User: The target is a bacterial CENP-V/GFA domain-containing protein. What is the site like where this minibinder sits?

Target sequence: MKIDGRCHCGLVTYQAEIDPELVAICHCTDCQTLSGTAFRTVVPSIAGSFKLLSGAPKIYLKTAESGVERALAFCPECGTQLWGTGTGDGPQRYSLRVGTILQRNELTPKAQIWCRSERPWVGSIGAIPRTEAGPNR

Starting binder sequence: GNLKSEAEARKELRTMLGLAEFFVENGDQNEDPAREFARNYIAALGLQGHRRLVREYMRRLEEMIREIRERRARQ

This is the structural model for those sequences.
């Protein structure tokens, strides 16, 4: 499946190929902190398929306790978190943030990881009072 | 419910391996969460009845983890 991605302001744009069966939710506390929400929804690019089309994202280098480095890309203008990737040799798989993908309505999560850190209210979102649009309508 | 066909089970196990690889490559923790994910994925989709396929794909999972670990040790 070919996808198009962008940050909120449109400065950074990209394309990739993905397998929509590999869409996943991560509940780890790093994902919560980095995304600013209850969890992060991601999908890996097919190795070698990623193309940066415009803009120059800023990189946050995150080093794990294991010593593994991840390059976390975000838009320097609007702050949108875009992808994560390795720093090693060869074709890279990009962990794409599904919210930045134009085709996100076709991307249903198929798996969840780090559920031991899941916010206790995530499973009951449907029971929280709802409105169809913004307030005052 | 109904047992998946061998072809359907192989497709799901290939997906499981792709997700596990993604989690190991993008994880900043040890490999135990990837093994736990694989076992839970197999259980959630009722794939245990395909014992030969499950053994094959669990072996491929361990090979993948070992290859990633070795690659990281050389960096």
């Amino acid at each position: 499946m070919k996808i198009d991605g962008r940050c909120h302001c449109g400065l950074v744009t990209y394309q990739a190929e993905i397998d929509p069966e590999l869409v996943a939710i991560c509940h780890c506390t790093d994902c919560q902190t980095l995304s600013g929400t209850a969890f992060r929804t991601v999908v890996p690019s097919i190795a070698g398929s990623f193309k940066l089309l415009s803009g120059a994202p800023k990189i946050y280098l995150k080093t794990a306790e294991s010593g593994v480095e991840r390059a976390l890309a975000f838009c320097p203008e609007c702050g949108t978190q875009l992808w994560g990737t390795g720093t090693g040799d060869g074709p890279q798989r990009y962990s794409l943030r599904v919210g930045t993908i134009l085709q996100r309505n076709e991307l249903t999560p198929k798996a969840q990881i780090w559920c031991r850190s899941e916010r206790p209210w995530v499973g009951s979102i449907g029971a929280i009072p709802r409105t169809e649009a913004g307030p005052n309508r | 419910g109904n047992l998946k066909s061998e072809a359907e089970a192989r497709k799901e196990l290939r997906t499981m391996l792709g997700l596990a690889e993604f989690f190991v490559e993008n994880g900043d923790q040890n490999e135990d969460p990837a093994r736990e994910f694989a076992r839970n994925y197999i259980a959630a989709l009722g794939l245990q009845g395909h014992r030969r396929l499950v053994r094959e794909y669990m072996r491929r999972l361990e090979e993948m983890i070992r290859e990633i670990r070795e690659r990281r040790a050389r960096q």

Expert: The site spans strands and loops, with nonpolar target residues such as Ala24, Val42, Ile113 and Trp114 alongside the charged Arg70 and Arg93. All structures here are modelled, and every effect on binding comes from calculation rather than measurement. Each round is compared with the incumbent, the best design so far.

User: What does D28T do? The binder's loop residue Asp28 touches target Ala64 and forms a salt bridge with Lys62, but lies near the like-charged Asp30.

Expert: It is predicted to be tolerated, with no real gain, so the starting design stays. Thr28 trades those contacts for a backbone hydrogen bond to target Trp114, and the gains and losses may cancel.

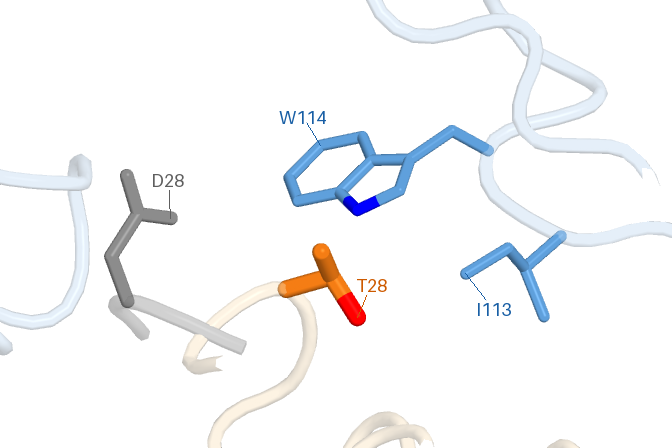
D28T is shown near target Ile113 and Trp114, with the old side chain overlaid in gray, the new one orange and target residues blue. Only one of the repeated predictions is pictured each time, with dashes for its possible hydrogen bonds; the text goes by what most predictions agree on, which may be fewer bonds.

User: What about L19F with E25D, in helix 1? Leu19 rests against target Leu22, and Glu25 pairs with target Arg93.

Expert: Together they are predicted to boost binding, and both enter the incumbent. Phe19 reaches target Leu22, Val23, Ala24, Lys110 and Ala111, while Asp25 loses the salt bridge. The ring's wider coverage is a plausible cause, though this round cannot separate the mutations.

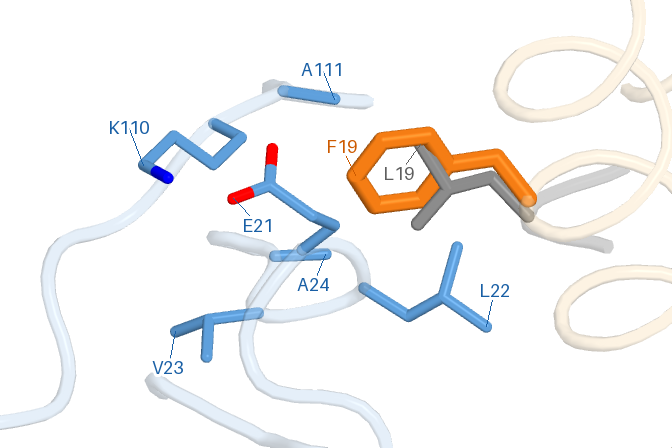
L19F is shown among target Leu22, Val23, Ala24, Lys110 and Ala111.

User: In helix 2, Phe37 touches target Ala111. How does F37V fare?

Expert: It is expected to reduce affinity, so Phe37 stays. Val37 contacts target Ile113 instead, and probably covers this nonpolar strand less fully than the ring.

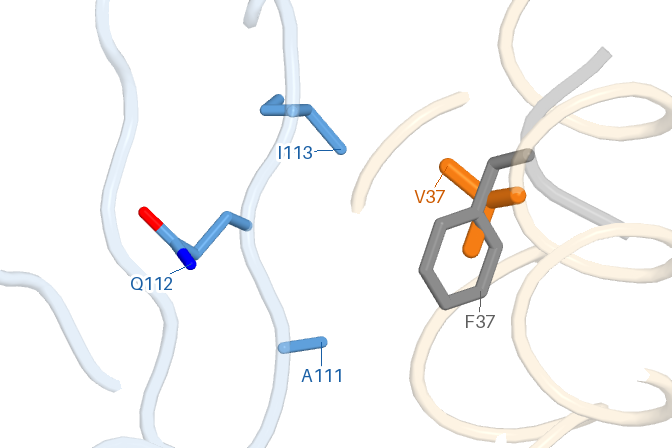
F37V appears beside target Ala111, Gln112 and Ile113.

User: And F19W, where the binder's Phe19 lies between the target's Leu22 to Ala24 stretch and its Lys110 and Ala111?

Expert: That is predicted to be severely damaging. No reliable bound arrangement emerges, so I can only infer that tryptophan is too bulky for a space that accepts leucine or phenylalanine.

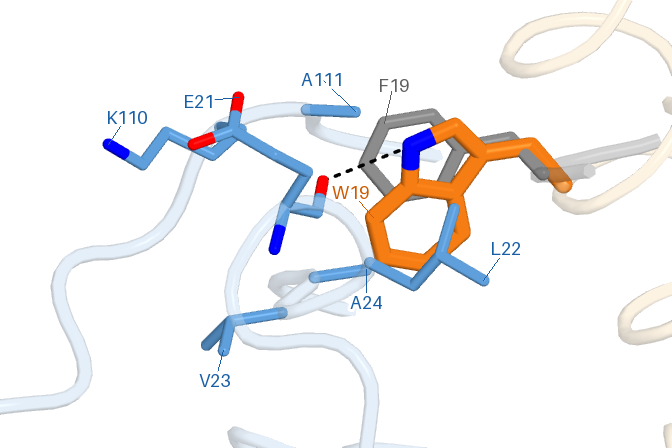
F19W is drawn with target Leu22, Val23, Ala24, Lys110 and Ala111.

User: Suppose F19W comes with F23I. Phe23, a helical turn from Phe19, contacts target Ala24 and Ile113.

Expert: The pair is predicted to diminish binding sharply, and the binder's placement is again uncertain. A smaller neighbor does not appear to make room for tryptophan, although the effect of F23I alone is unknown.

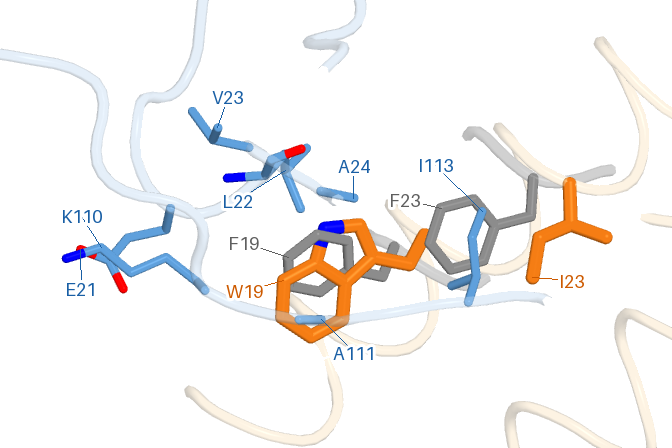
F19W and F23I are shown near target Leu22, Ala24, Ala111 and Ile113.

User: What if that ring against target Ala24 and Ile113 changes alone, through F23H?

Expert: This is expected to reduce affinity greatly. The complex cannot be modelled with confidence, but histidine is smaller and more polar than phenylalanine, and probably suits those hydrocarbon side chains poorly.

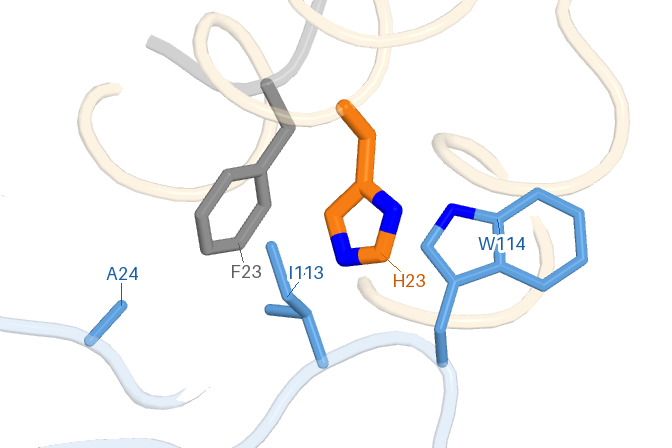
F23H appears with target Ala24, Ile113 and Trp114.

User: Arg72 in helix 3 leans on target Val68. What happens with R72K?

Expert: Predicted binding is about the same, and the incumbent stands. Lys72 only grazes Val68, while the binder's Gln29 picks up contacts with target Ser66 and Val68, possibly compensating.

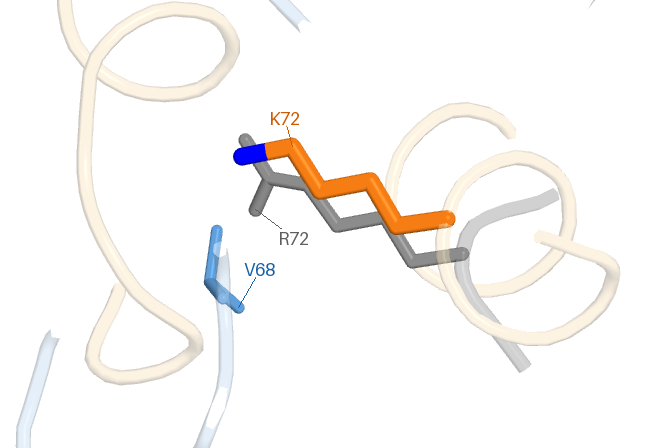
R72K is shown beside target Val68.

User: How about N26Q? Asn26 in helix 1 hydrogen-bonds to target Arg70, including through backbone.

Expert: The mutation is predicted to be tolerated, but is not kept. Gln26 has only marginal contact with target Arg70 and Ser95. The contacts do not explain why losing the hydrogen bonds costs so little.

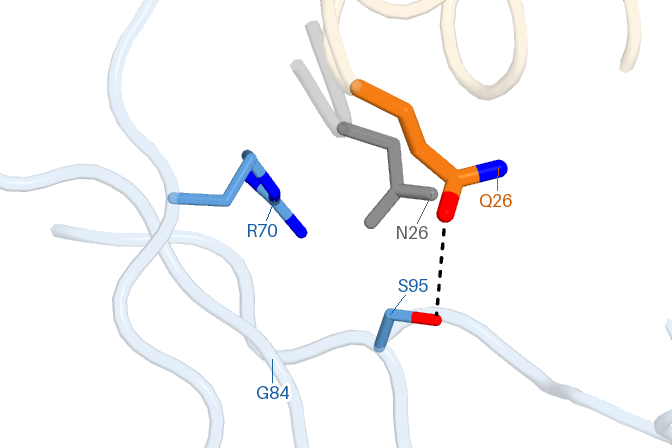
N26Q is drawn with target Arg70, Gly84 and Ser95.

User: Phe22 in helix 1 sits against target Val42, Val43, Pro44 and Ser95. What follows from F22A?

Expert: It is predicted to be highly damaging, leaving no trustworthy model of the complex. A methyl group presumably cannot cover the strand surface that the ring buries.

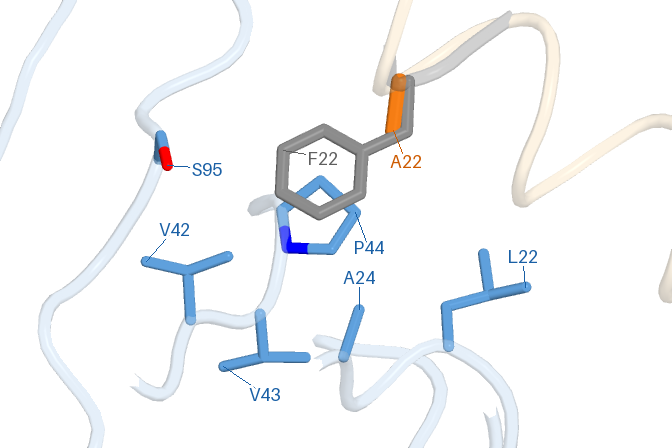
F22A appears near target Val42, Val43, Pro44 and Ser95.

User: And F37P, at the binder's contact with target Ala111?

Expert: Proline is predicted to diminish binding steeply. The binder finds no convincing placement. Besides removing the ring, proline lacks a backbone amide hydrogen and may distort helix 2.

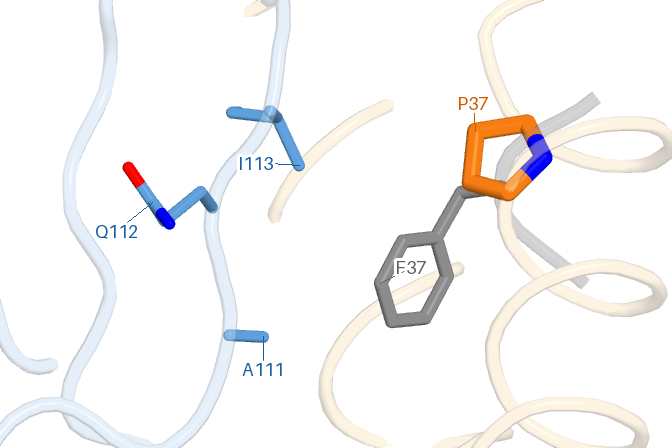
F37P is shown with target Ala111, Gln112 and Ile113.

User: Returning to the binder's Asn26 and its hydrogen bonds to target Arg70, what does N26D do?

Expert: On this incumbent, it is expected to reduce affinity drastically. There is no dependable structure to explain why, and charge alone would suggest that aspartate suits a neighboring arginine.

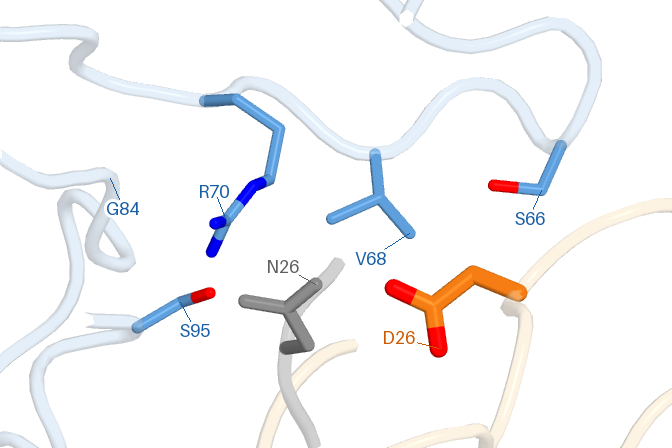
N26D is overlaid on the earlier design's pose, near target Val68, Arg70 and Ser95.

User: What about R72L, where the binder's arginine meets target Val68?

Expert: Leucine is predicted to be tolerated, without displacing the incumbent. It still touches Val68, which suggests that this contact needs no positive charge.

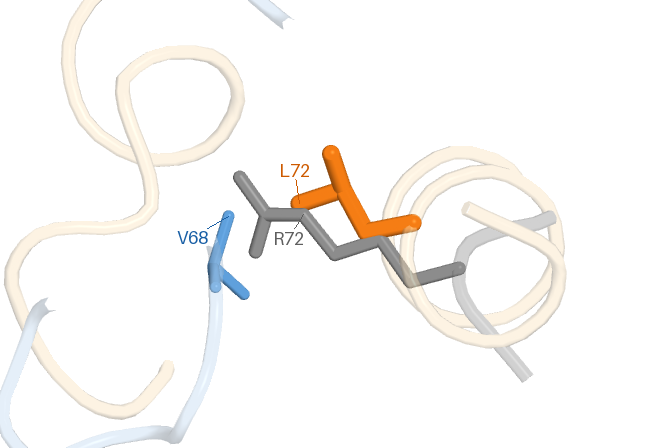
R72L appears next to target Val68.

User: Pro33 in helix 2 lies against target Trp114. How does P33E compare?

Expert: It is predicted to be advantageous and joins the incumbent. Glu33 still meets Trp114, while the binder's Asp28 gains contact with target Ile113 and a backbone hydrogen bond to Trp114. Some contacts fade elsewhere, including binder Arg72 with target Val68. The benefit may come from a better-seated loop.

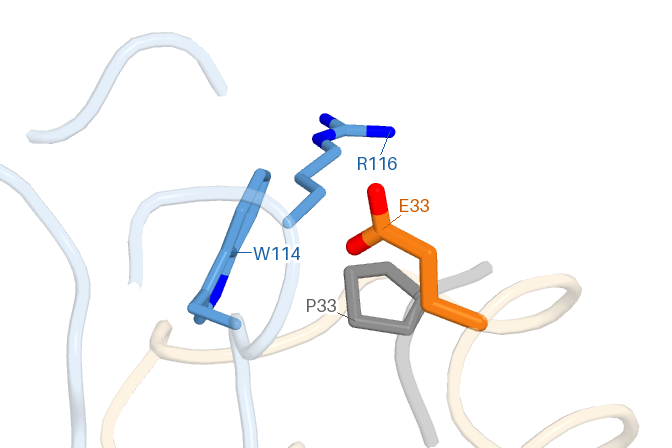
P33E is drawn with target Trp114 and Arg116.

User: What of F22L with R72K? Phe22 now touches target Val42, Pro44 and Ser95, while Arg72 only brushes target Val68.

Expert: The combination is predicted to be very damaging. Leu22 retains only Pro44, and Lys72 stays marginal. Since R72K alone is neutral on the previous incumbent, loss of the ring is the likelier cause.

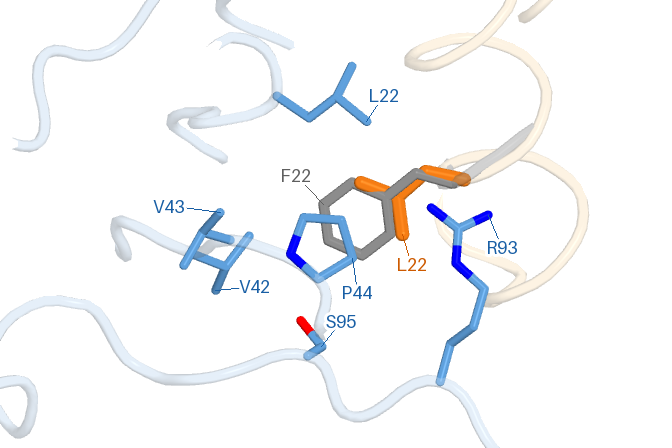
F22L is shown near target Val42, Val43, Pro44 and Ser95.

User: The binder's Asp25 hardly reaches target Val68, Arg70 and Arg93. What does reverting it with D25E do?

Expert: Predicted affinity scarcely moves, so Asp25 remains. Glu25 restores the salt bridge to Arg93, apparently for little net benefit. This points to L19F as the source of the gain in the second round.

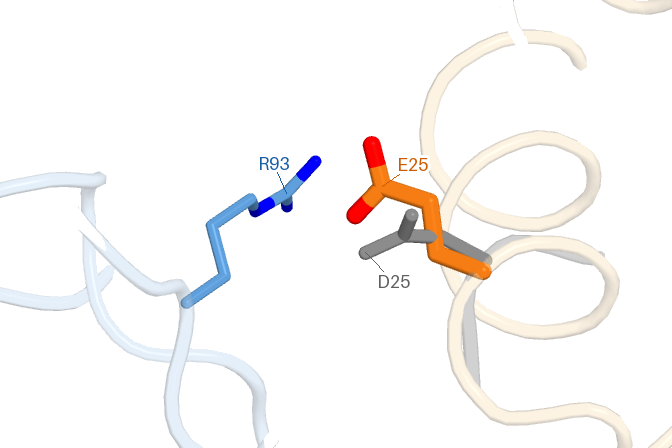
D25E appears beside target Arg93.

User: And N40S in helix 2 with R59E in helix 3? Neither original residue has a lasting contact with the target.

Expert: The pair is predicted to be tolerated and is not carried forward. Neither replacement engages the target, which probably accounts for the indifference.

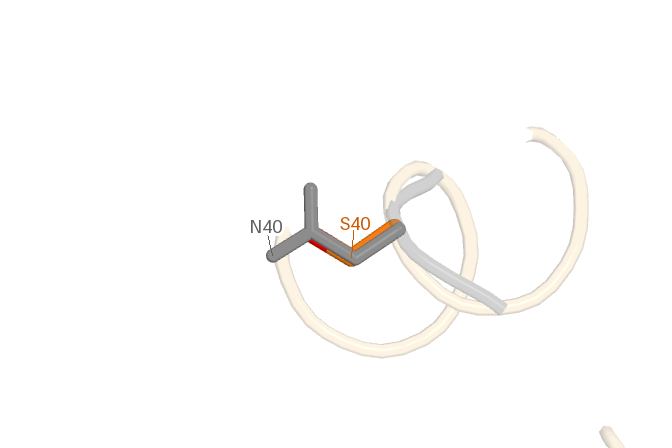
N40S is shown with no target residue close enough to draw.

User: How do G27S and E33D fare together? The loop's Gly27 skims target Ala64 and Val68, and Glu33 rests on target Trp114.

Expert: They are predicted to diminish binding. Ser27 makes a backbone hydrogen bond to Trp114, but the binder's Asp28 loses its own, along with its contact to target Ile113, and Asp33 scarcely reaches Trp114. Either the shorter acid or a rearranged loop could be responsible.

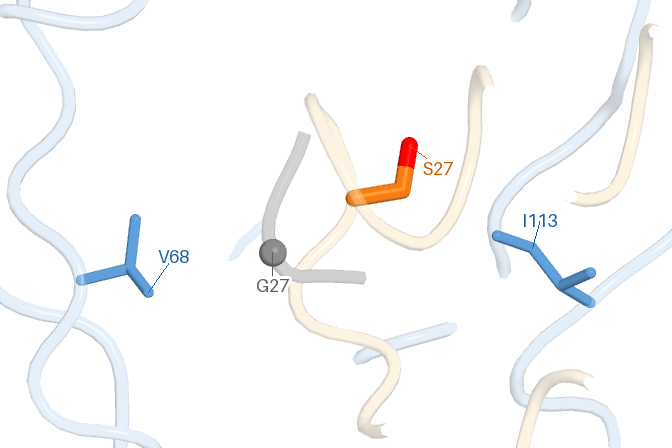
G27S is drawn with target Val68 and Ile113.

User: Gln29, in the same binder loop, lightly touches target Ile113. What about Q29L?

Expert: It is expected to enhance affinity, and this variant becomes the incumbent. Leu29 nestles against target Ile113 and Trp114, whose nonpolar surfaces likely suit leucine better than a polar amide.

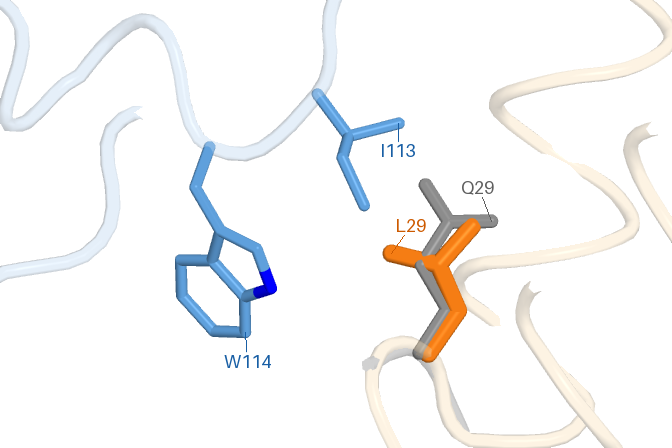
Q29L appears with target Ile113 and Trp114.

User: What happens with N26D plus D28M? Asn26 contacts and hydrogen-bonds to target Arg70, while Asp28 touches target Ile113 and has a backbone hydrogen bond to Trp114.

Expert: Together they are predicted to be tolerated, leaving the incumbent in place. Asp26 forms a salt bridge with Arg70 and a hydrogen bond to target Ser95. Met28 keeps the old contacts and adds target Cys26. Removing a nearby acid may make Asp26 acceptable here, but P33E and Q29L are also present now, so D28M cannot take sole credit.

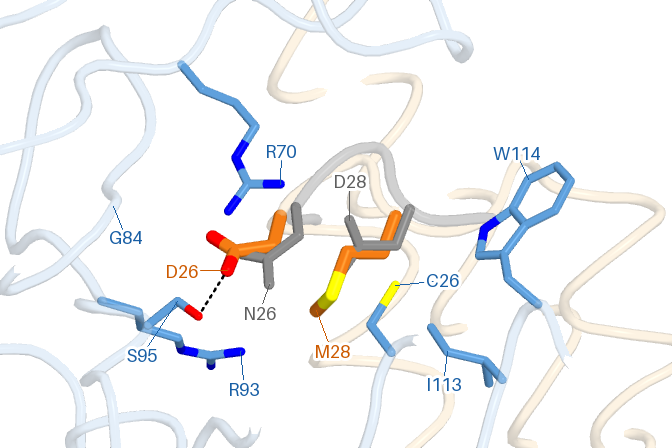
N26D and D28M are shown among target Cys26, Arg70, Ser95, Ile113 and Trp114.

User: Which design is best overall?

Expert: The incumbent carrying L19F, E25D, Q29L and P33E, a combination predicted to boost binding greatly over the start.

Its sequence is: GNLKSEAEARKELRTMLGFAEFFVDNGDLNEDEAREFARNYIAALGLQGHRRLVREYMRRLEEMIREIRERRARQ

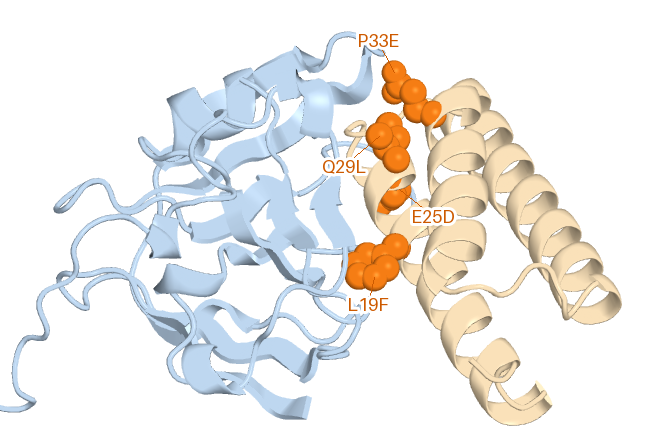
The whole final complex is shown with the target pale blue, the binder pale orange and side chains that differ from the start as orange spheres.

User: So what does this target want from a binder?

Expert: The predictions favor a core of binder phenylalanines: Phe19 between target Leu22 and Ala111, Phe22 on Val42 through Pro44, Phe23 on Ala24 and Ile113, and Phe37 on Ala111 and Ile113. Around target Trp114, they favor nonpolar leucine at binder position 29 and glutamate over proline at 33.

Polar contacts seem less decisive. The binder's Glu21 pairs with target Arg93, though no round tests it, and positions 25, 28 and 72 accept alternatives. Position 26, facing target Arg70, takes either amide, but aspartate only in some surroundings.

The predictions disfavor tryptophan at binder position 19, smaller side chains at 22, histidine at 23, valine or proline at 37, and Ser27 combined with Asp33. Above all, they favor nonpolar side chains sized to the surface they cover.